# Side-chain swaps in a nanobody against a DUF4326 protein

The target is a DUF4326 domain-containing protein from Pseudomonadota.

Target sequence: MTAPVRLQLSRRRGFDLQAHSRSLNGLAAVVVARPGRWGNPFRIGVDGDRATCVARFAARLEAQPHALDLTVLRGRNLACWCSLDGPCHADVLLARANA

Starting nanobody, numbered sequentially rather than by an antibody scheme: DVQLVESGGGLVQPGGSLRLSCAASGFTFSKYIMGWFRQAPGKEREFIGAIYPKGGSTYYAISERGRFTISRDNSKNTLYLQMNSLRPEDTAVYYCAAGRPGRVAPAFVDGWDYWGQGTLVTVSS

Predicted complex (target, then binder):
Amino acid sequence: MTAPVRLQLSRRRGFDLQAHSRSLNGLAAVVVARPGRWGNPFRIGVDGDRATCVARFAARLEAQPHALDLTVLRGRNLACWCSLDGPCHADVLLARANA
Amino acid sequence: DVQLVESGGGLVQPGGSLRLSCAASGFTFSKYIMGWFRQAPGKEREFIGAIYPKGGSTYYAISERGRFTISRDNSKNTLYLQMNSLRPEDTAVYYCAAGRPGRVAPAFVDGWDYWGQGTLVTVSS
Repeated sequence: MTAPVRLQLSRRRGFDLQAHSRSLNGLAAVVVARPGRWGNPFRIGVDGDRATCVARFAARLEAQPHALDLTVLRGRNLACWCSLDGPCHADVLLARANA
Repeated sequence: DVQLVESGGGLVQPGGSLRLSCAASGFTFSKYIMGWFRQAPGKEREFIGAIYPKGGSTYYAISERGRFTISRDNSKNTLYLQMNSLRPEDTAVYYCAAGRPGRVAPAFVDGWDYWGQGTLVTVSS
């Protein structure tokens, strides 16, 4: 099984998320950015720094494991706006959806 | 020639602390996500946490792991794992790993480019 990864969305003209996703590892992508159901409700600068907001997302999901239906995310690359050189709630979703 | 070499393992009493190091060479350490895994006897390799290149931001897989802290020193190409309040169930071989952003999902064993050989931590009275 190919391991799904986190992707970064781009505003660059001509960016095609699914083409990008498939070219990387053959998997389709799902957007997990706000305002969608899988978005991180904890906002950077309001609810903590970037790492803190990701940690709070993880803790909330662990405390309420049925609050989100993650089955559609299984085996899919997950895309968000966050830069790839730092943590993102998408990393939490990847771990939980494919556990 | 890429190398990741863990050190600092050993025997420690329950409730004790231990600091592991991972010395890296042969790649641009500052551009990689660095991670810690462990493997207890008879179990699959378990993700502990990762530290990202930018700003030293961390991600921990296990909620009860407030006992463990990951840090890195890019000037020394060294990754660290501080383990506190150790329990017998923390007994395992501890591995460091290196992966590229966008090519690795931290919780997955697959996709990490480089692995150390491991250091044994035994927590026992």

Every structure and binding outcome here is a computed prediction, not a laboratory measurement.

## R to W at position 103, P to R at position 106

Both positions lie in the binder's CDR3 loop, where R103 grazes target V5 and P106 grazes target D91. W103 with R106 — predicted call: far worse than the starting design, which remains the incumbent.

The variant has no reliable pose, so contacts cannot explain the loss.

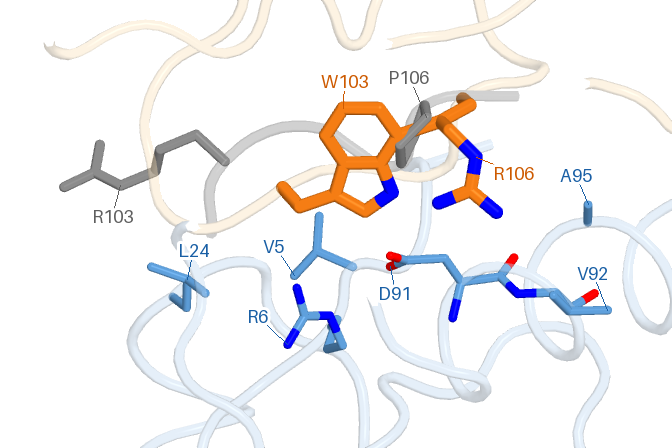
R to W at position 103 and P to R at position 106, overlaid on the earlier pose, with old side chains gray, new ones orange, and target residues including V5 and D91 blue. The close-ups each come from a single predicted structure, whose polar contacts are dashed; a bond that most other predictions lack is treated as absent in the text.

## I to V at position 33, P to L at position 106

Binder I33, in CDR1, makes no steady contact, while P106 brushes target D91. Following these swaps, the target is predicted to be bound far more weakly than by the incumbent.

Again no dependable pose emerges. Both variants so far remove P106, whose rigid ring may help shape CDR3, but neither tests it alone.

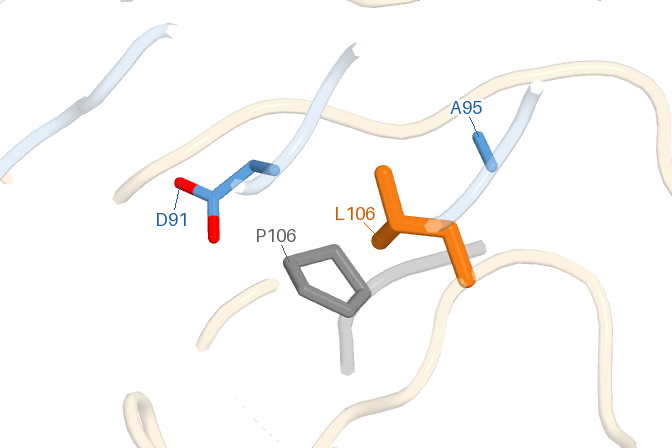
P to L at position 106, beside target D91 and A95.

## Y to K at position 52, R to I at position 103

In CDR2, binder Y52 rests on target D85, G86 and P87 and hydrogen-bonds to target D91. Binder R103 just reaches target V5. This variant, assessed against the target: a large loss in predicted affinity.

Its placement is uncertain. A flexible lysine may be a poor substitute for a ring lying against the target loop.

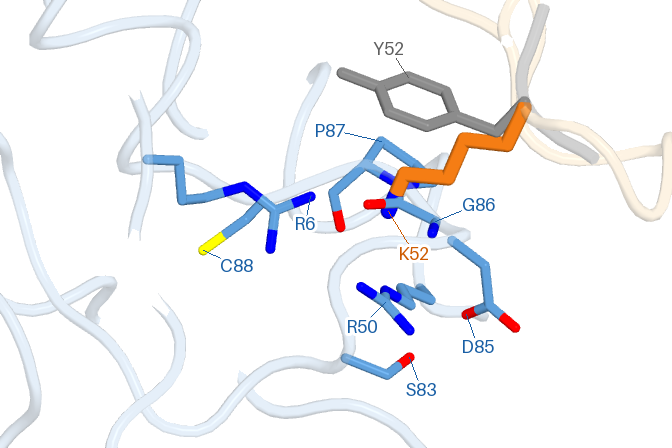
Y to K at position 52, overlaid on the earlier pose near target D85, G86 and P87.

## V to P at position 109, D to A at position 113

Neither CDR3 residue touches the target steadily. P109 with A113 — predicted call: about the same, so the incumbent stays.

The new residues also lack steady contacts, which may explain the tolerance. Binder A105 now meets target L94, and binder P106 meets target D91, without evident benefit.

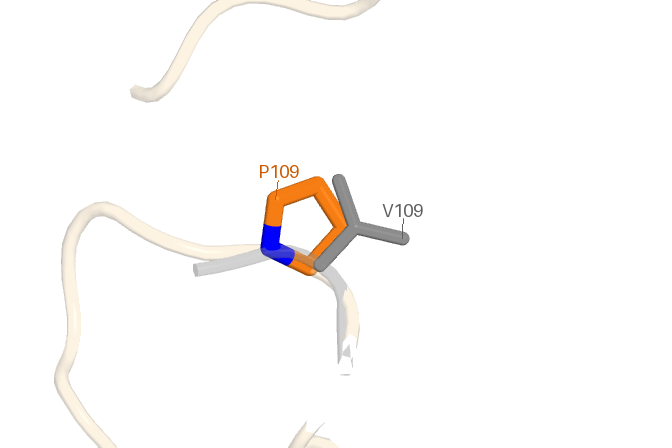
V to P at position 109, with no target residue near enough to draw.

## P to R at position 53, R to V at position 103

Binder P53, in CDR2, sits against target D85, and binder R103 skims target V5. Following these swaps, the target is expected to be bound less well than by the incumbent.

R53 keeps the packing and adds a salt bridge to D85, while V103 has no steady partner. Binder I62 gains target A58, but binder K54 loses its backbone hydrogen bond to D85. The new charge pair may not repay a disturbed backbone fit.

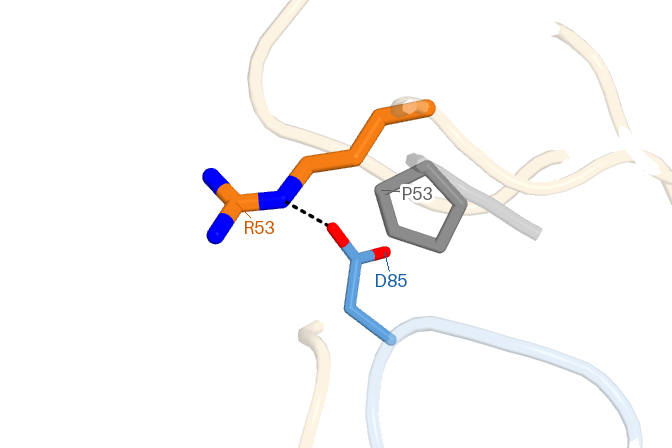
P to R at position 53, beside target D85.

## Y to F at position 52, S to A at position 57

Binder Y52 covers target D85 through P87 and hydrogen-bonds to target D91. Binder S57, also in CDR2, leans on P87. This variant, assessed against the target: a gain in predicted affinity. It becomes the incumbent, carrying F52 and A57 forward.

Each swap removes a hydroxyl and keeps the packing, although the bond to D91 disappears. Nonpolar groups may suit the target's glycine and proline surface because they cost less to strip of water. Neither swap can be credited alone.

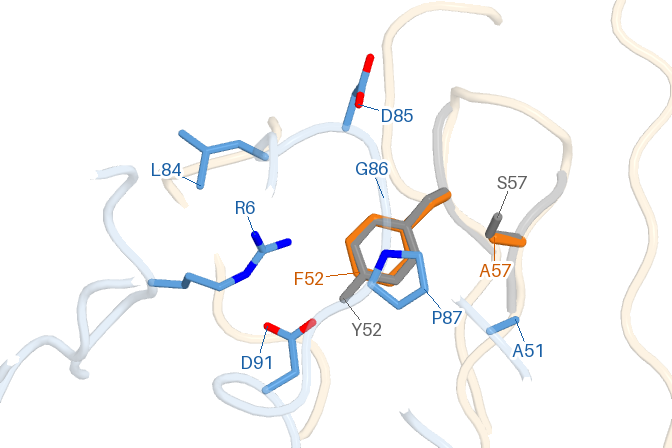
Y to F at position 52 and S to A at position 57, near target D85, G86, P87 and D91.

## F to V at position 52, T to L at position 58

Binder F52 lies along target D85 through P87, while T58 in CDR2 lightly touches target A51 and P87. V52 with L58 — predicted call: far worse.

No trustworthy pose results. Valine may be too short to cover the loop, though L58 could also contribute.

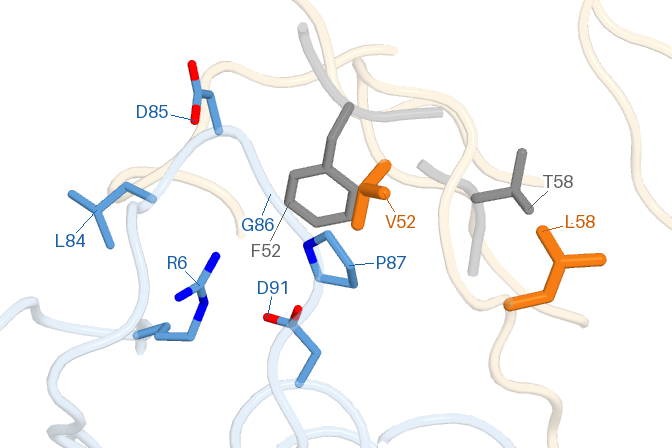
F to V at position 52 and T to L at position 58, near target D85, G86 and P87.

## P to H at position 53, A to L at position 107

Binder P53 rests on target D85, and A107 in CDR3 grazes the target helix at A95. Following these swaps, the target is predicted to be bound far less well than by the incumbent.

Both replacements add bulk, but without a reliable pose, crowding is only a guess.

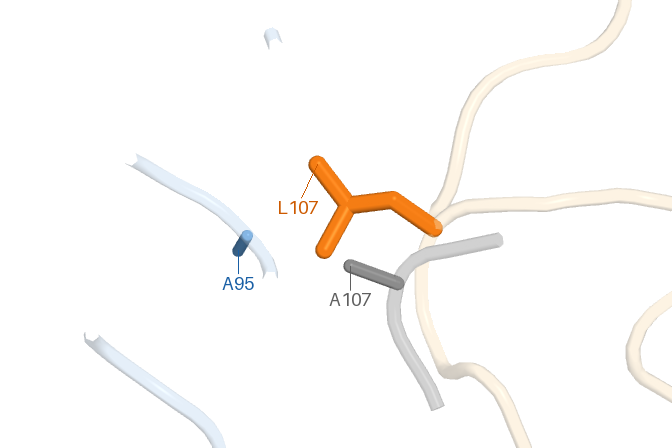
A to L at position 107, overlaid on the earlier pose beside target A95.

## A to L at position 107, F to V at position 108

Binder A107 brushes target A95, and binder F108 nestles among target A3, P4, L94 and N98. This variant, assessed against the target: a large loss in computed affinity.

The binder cannot be placed with confidence. Added bulk at 107 apparently does not replace the ring at 108.

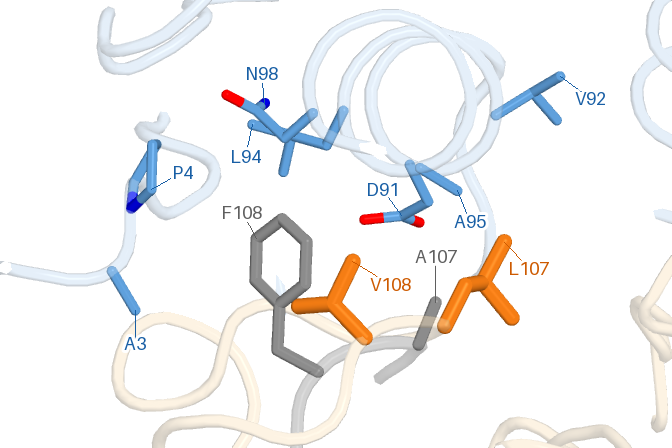
A to L at position 107 and F to V at position 108, near target A3, P4, L94, A95 and N98.

## P to H at position 53, V to P at position 109

Binder P53 contacts target D85, whereas binder V109 has no steady partner. H53 with P109 — predicted call: worse.

H53 packs against D85 and hydrogen-bonds to it, including to its backbone. Despite added packing elsewhere, binder F52 loses D85, and binder P101 loses target L84 and D85. Since P109 was tolerated in an earlier pair, histidine is the likelier cause.

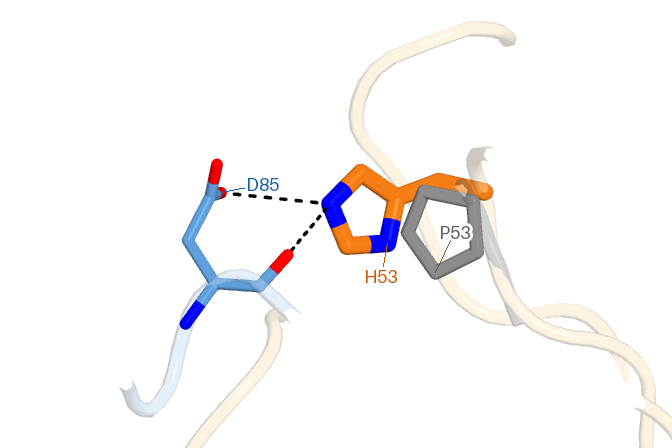
P to H at position 53 beside target D85, with the old binder overlaid on the new pose.

## K to R at position 54, Y to M at position 59

In CDR2, binder K54 packs against target D85, and their backbones share a hydrogen bond. Binder Y59 lies on target D91 and V92. Following these swaps, the target is predicted to be bound better than by the incumbent, so R54 and M59 are carried forward.

R54 preserves the positive charge, packing and backbone bond. M59 keeps only D91, and binder framework residue I62 gains target R96. Flexible methionine may let the binder settle against the helix, but the two swaps are not separated.

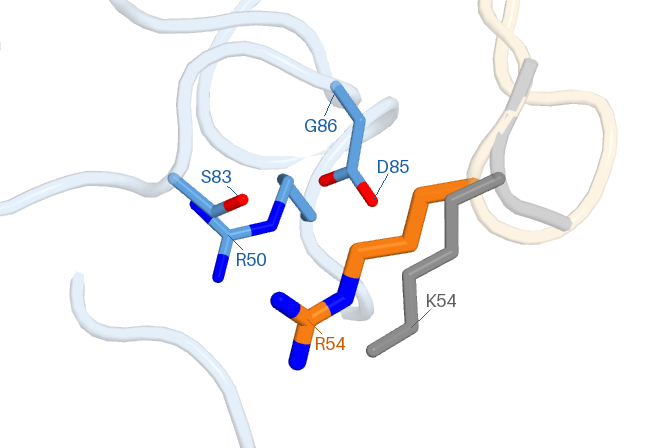
K to R at position 54, near target R50, S83, D85 and G86.

## M to Y at position 59, F to V at position 108

Binder M59 meets target D91, and binder F108 spans target A3, P4, L94 and N98. This variant, assessed against the target: a large loss in modelled affinity.

Y59 reaches target V54, D91 and V92, but V108 only skims A3 and L94. Binder I62 loses target R96, and binder R103 loses target L24. Valine probably leaves the largely nonpolar patch at A3 and L94 underfilled.

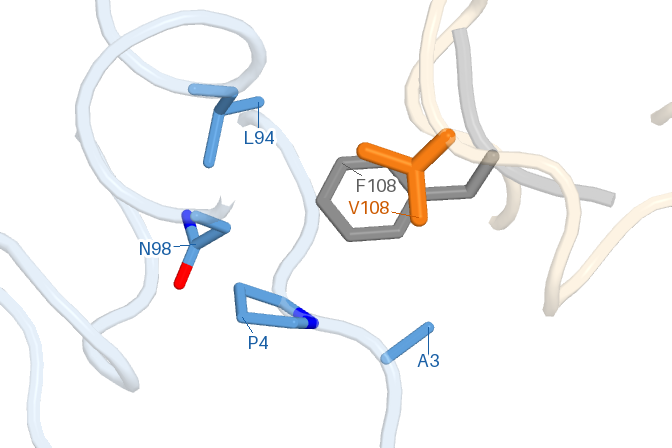
F to V at position 108, among target A3, P4, L94 and N98.

## R to K at position 54, A to L at position 107

Binder R54 holds the backbone bond to target D85, and in this incumbent A107 sits against target A95. K54 with L107 — predicted call: far worse.

K54 scarcely reaches D85, L107 grazes target V54, A55, A58 and V92, and binder F108 loses target P4. Lysine made the backbone bond in earlier designs, so leucine is the likelier source of disruption.

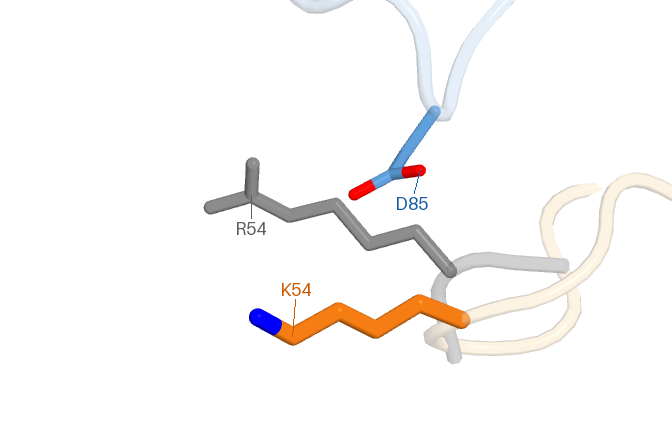
R to K at position 54 beside target D85, with the old binder overlaid on the new pose.

## P to H at position 53, A to L at position 107, alongside R54 and M59

In the current incumbent, P53 rests on target D85 and A107 on target A95. Following these swaps, the target is expected to be bound far more weakly.

The pose shifts. H53 hydrogen-bonds to D85, but binder R54 loses its backbone bond, and binder A57 leaves target P87. L107 again only brushes target V54, A58 and V92, suggesting that it cannot fit where alanine does.

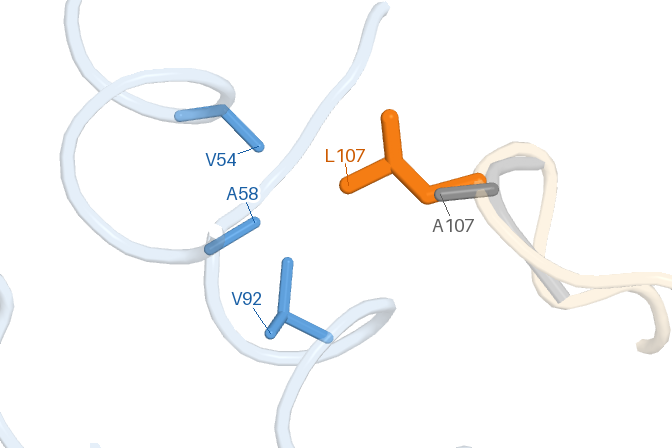
A to L at position 107 near target V54, A58 and V92, with the old binder overlaid on the new pose.

## M to Y at position 59, A to L at position 107

Binder M59 and A107 contact the target helix at D91 and A95, respectively. This variant, assessed against the target: a large loss in predicted affinity.

No dependable pose is found. L107 has now fared badly with several different partners, which points to a size limit there.

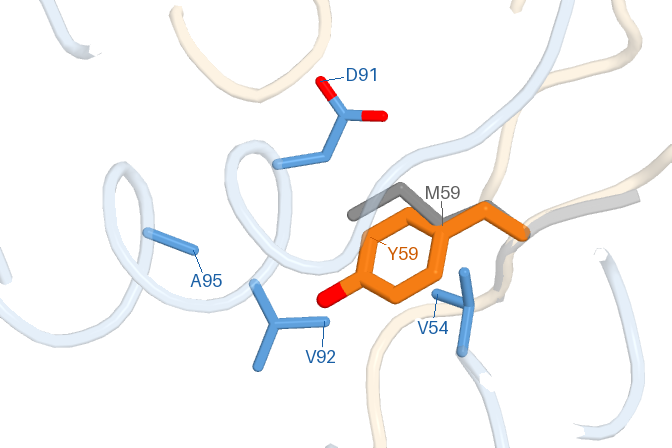
M to Y at position 59, near target V54, D91, V92 and A95.

## F to W at position 52, A to L at position 105

Binder F52 covers target D85 through P87, and A105 in CDR3 lightly touches target P4, V5 and L94. W52 with L105 — predicted call: far worse.

Either larger side chain might crowd the interface, but the pose is too uncertain to tell.

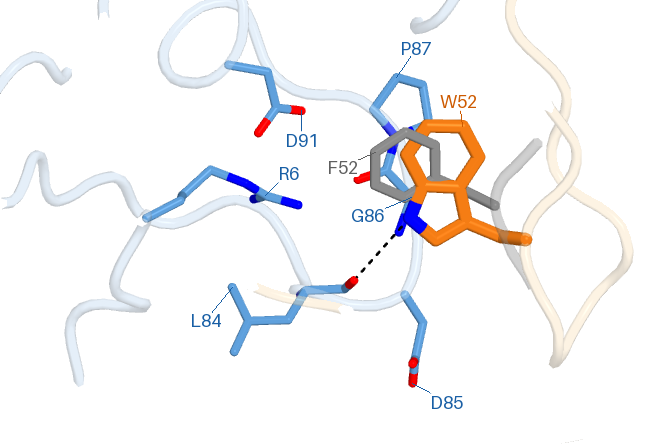
F to W at position 52, near target D85, G86 and P87.

## P to H at position 53, M to Y at position 59

Binder P53 leans on target D85, and binder M59 on target D91. Following these swaps, the target is predicted to be bound far less well than by the incumbent.

H53 hydrogen-bonds to the D85 backbone and touches target G86, while Y59 covers target D91, V92 and A95. However, the pose shifts: binder F52 trades D85 and G86 for target V54 and D91, and binder R54 loses its backbone bond. The new contacts seem to cost CDR2 its alignment.

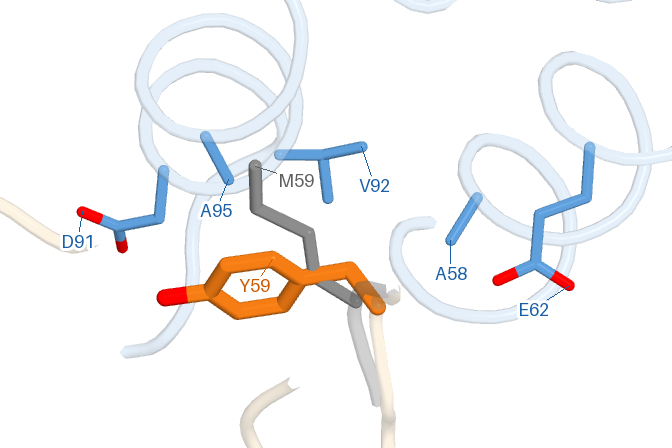
M to Y at position 59 near target D91, V92 and A95, with the old binder overlaid on the new pose.

## R to I at position 103, F to V at position 108

Binder R103 lies against target L24, and binder F108 against target A3, P4, L94 and N98. This variant, assessed against the target: a large loss in computed affinity.

I103 merely grazes target V5, and V108 has no steady contact. Lost packing at both positions plausibly contributes.

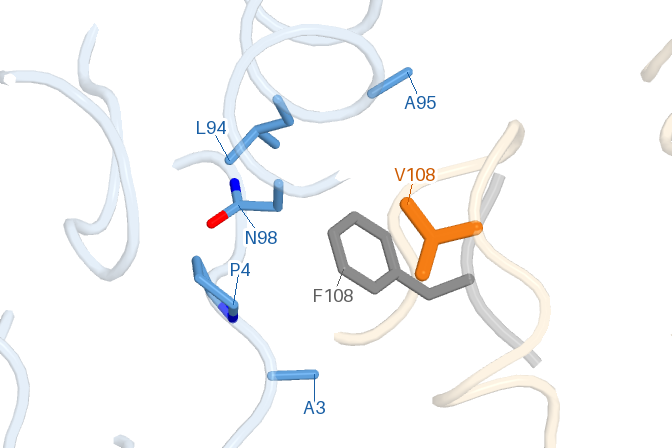
F to V at position 108, near target A3, P4, L94 and N98.

## What the predictions favor

The best design carries Y to F at position 52, K to R at position 54, S to A at position 57 and Y to M at position 59, all in CDR2. It is predicted to bind far better than the start, with a confidently modelled interface.

Final sequence: DVQLVESGGGLVQPGGSLRLSCAASGFTFSKYIMGWFRQAPGKEREFIGAIFPRGGATMYAISERGRFTISRDNSKNTLYLQMNSLRPEDTAVYYCAAGRPGRVAPAFVDGWDYWGQGTLVTVSS

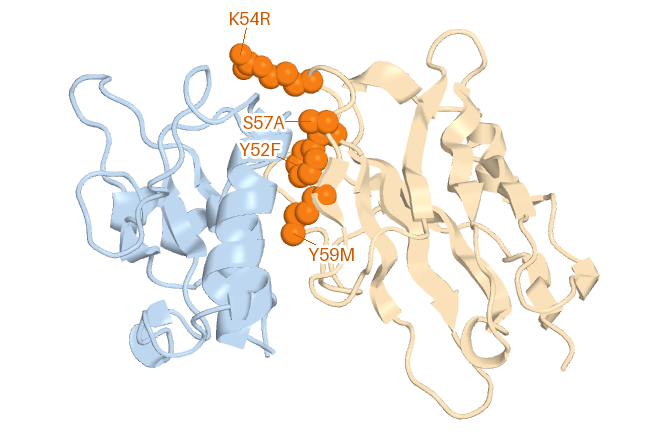
The final complex, with the target pale blue, the binder pale orange, and side chains that differ from the start as orange spheres.

Against the target loop from L84 to P87, the predictions favor a binder with a phenyl ring at 52, proline at 53 and a small nonpolar residue at 57. Binder R54 supplies the backbone bond to target D85, and binder P101 packs alongside.

Along the target helix, they favor flexible methionine at binder position 59, paired with R54, and little bulk at 107. A large aromatic at 108 bridges target A3 and P4 to L94 and N98. Binder I62 and R103 add packing on target R96 and L24, respectively.

Because the swaps come in pairs, advice on single positions is inferred. The predictions argue against lysine, valine or tryptophan at binder position 52, leucine at 107, valine at 108, and replacing P53, R103 or P106. They favor preserving the fit of the loops over adding side-chain hydrogen bonds or a salt bridge to target D85.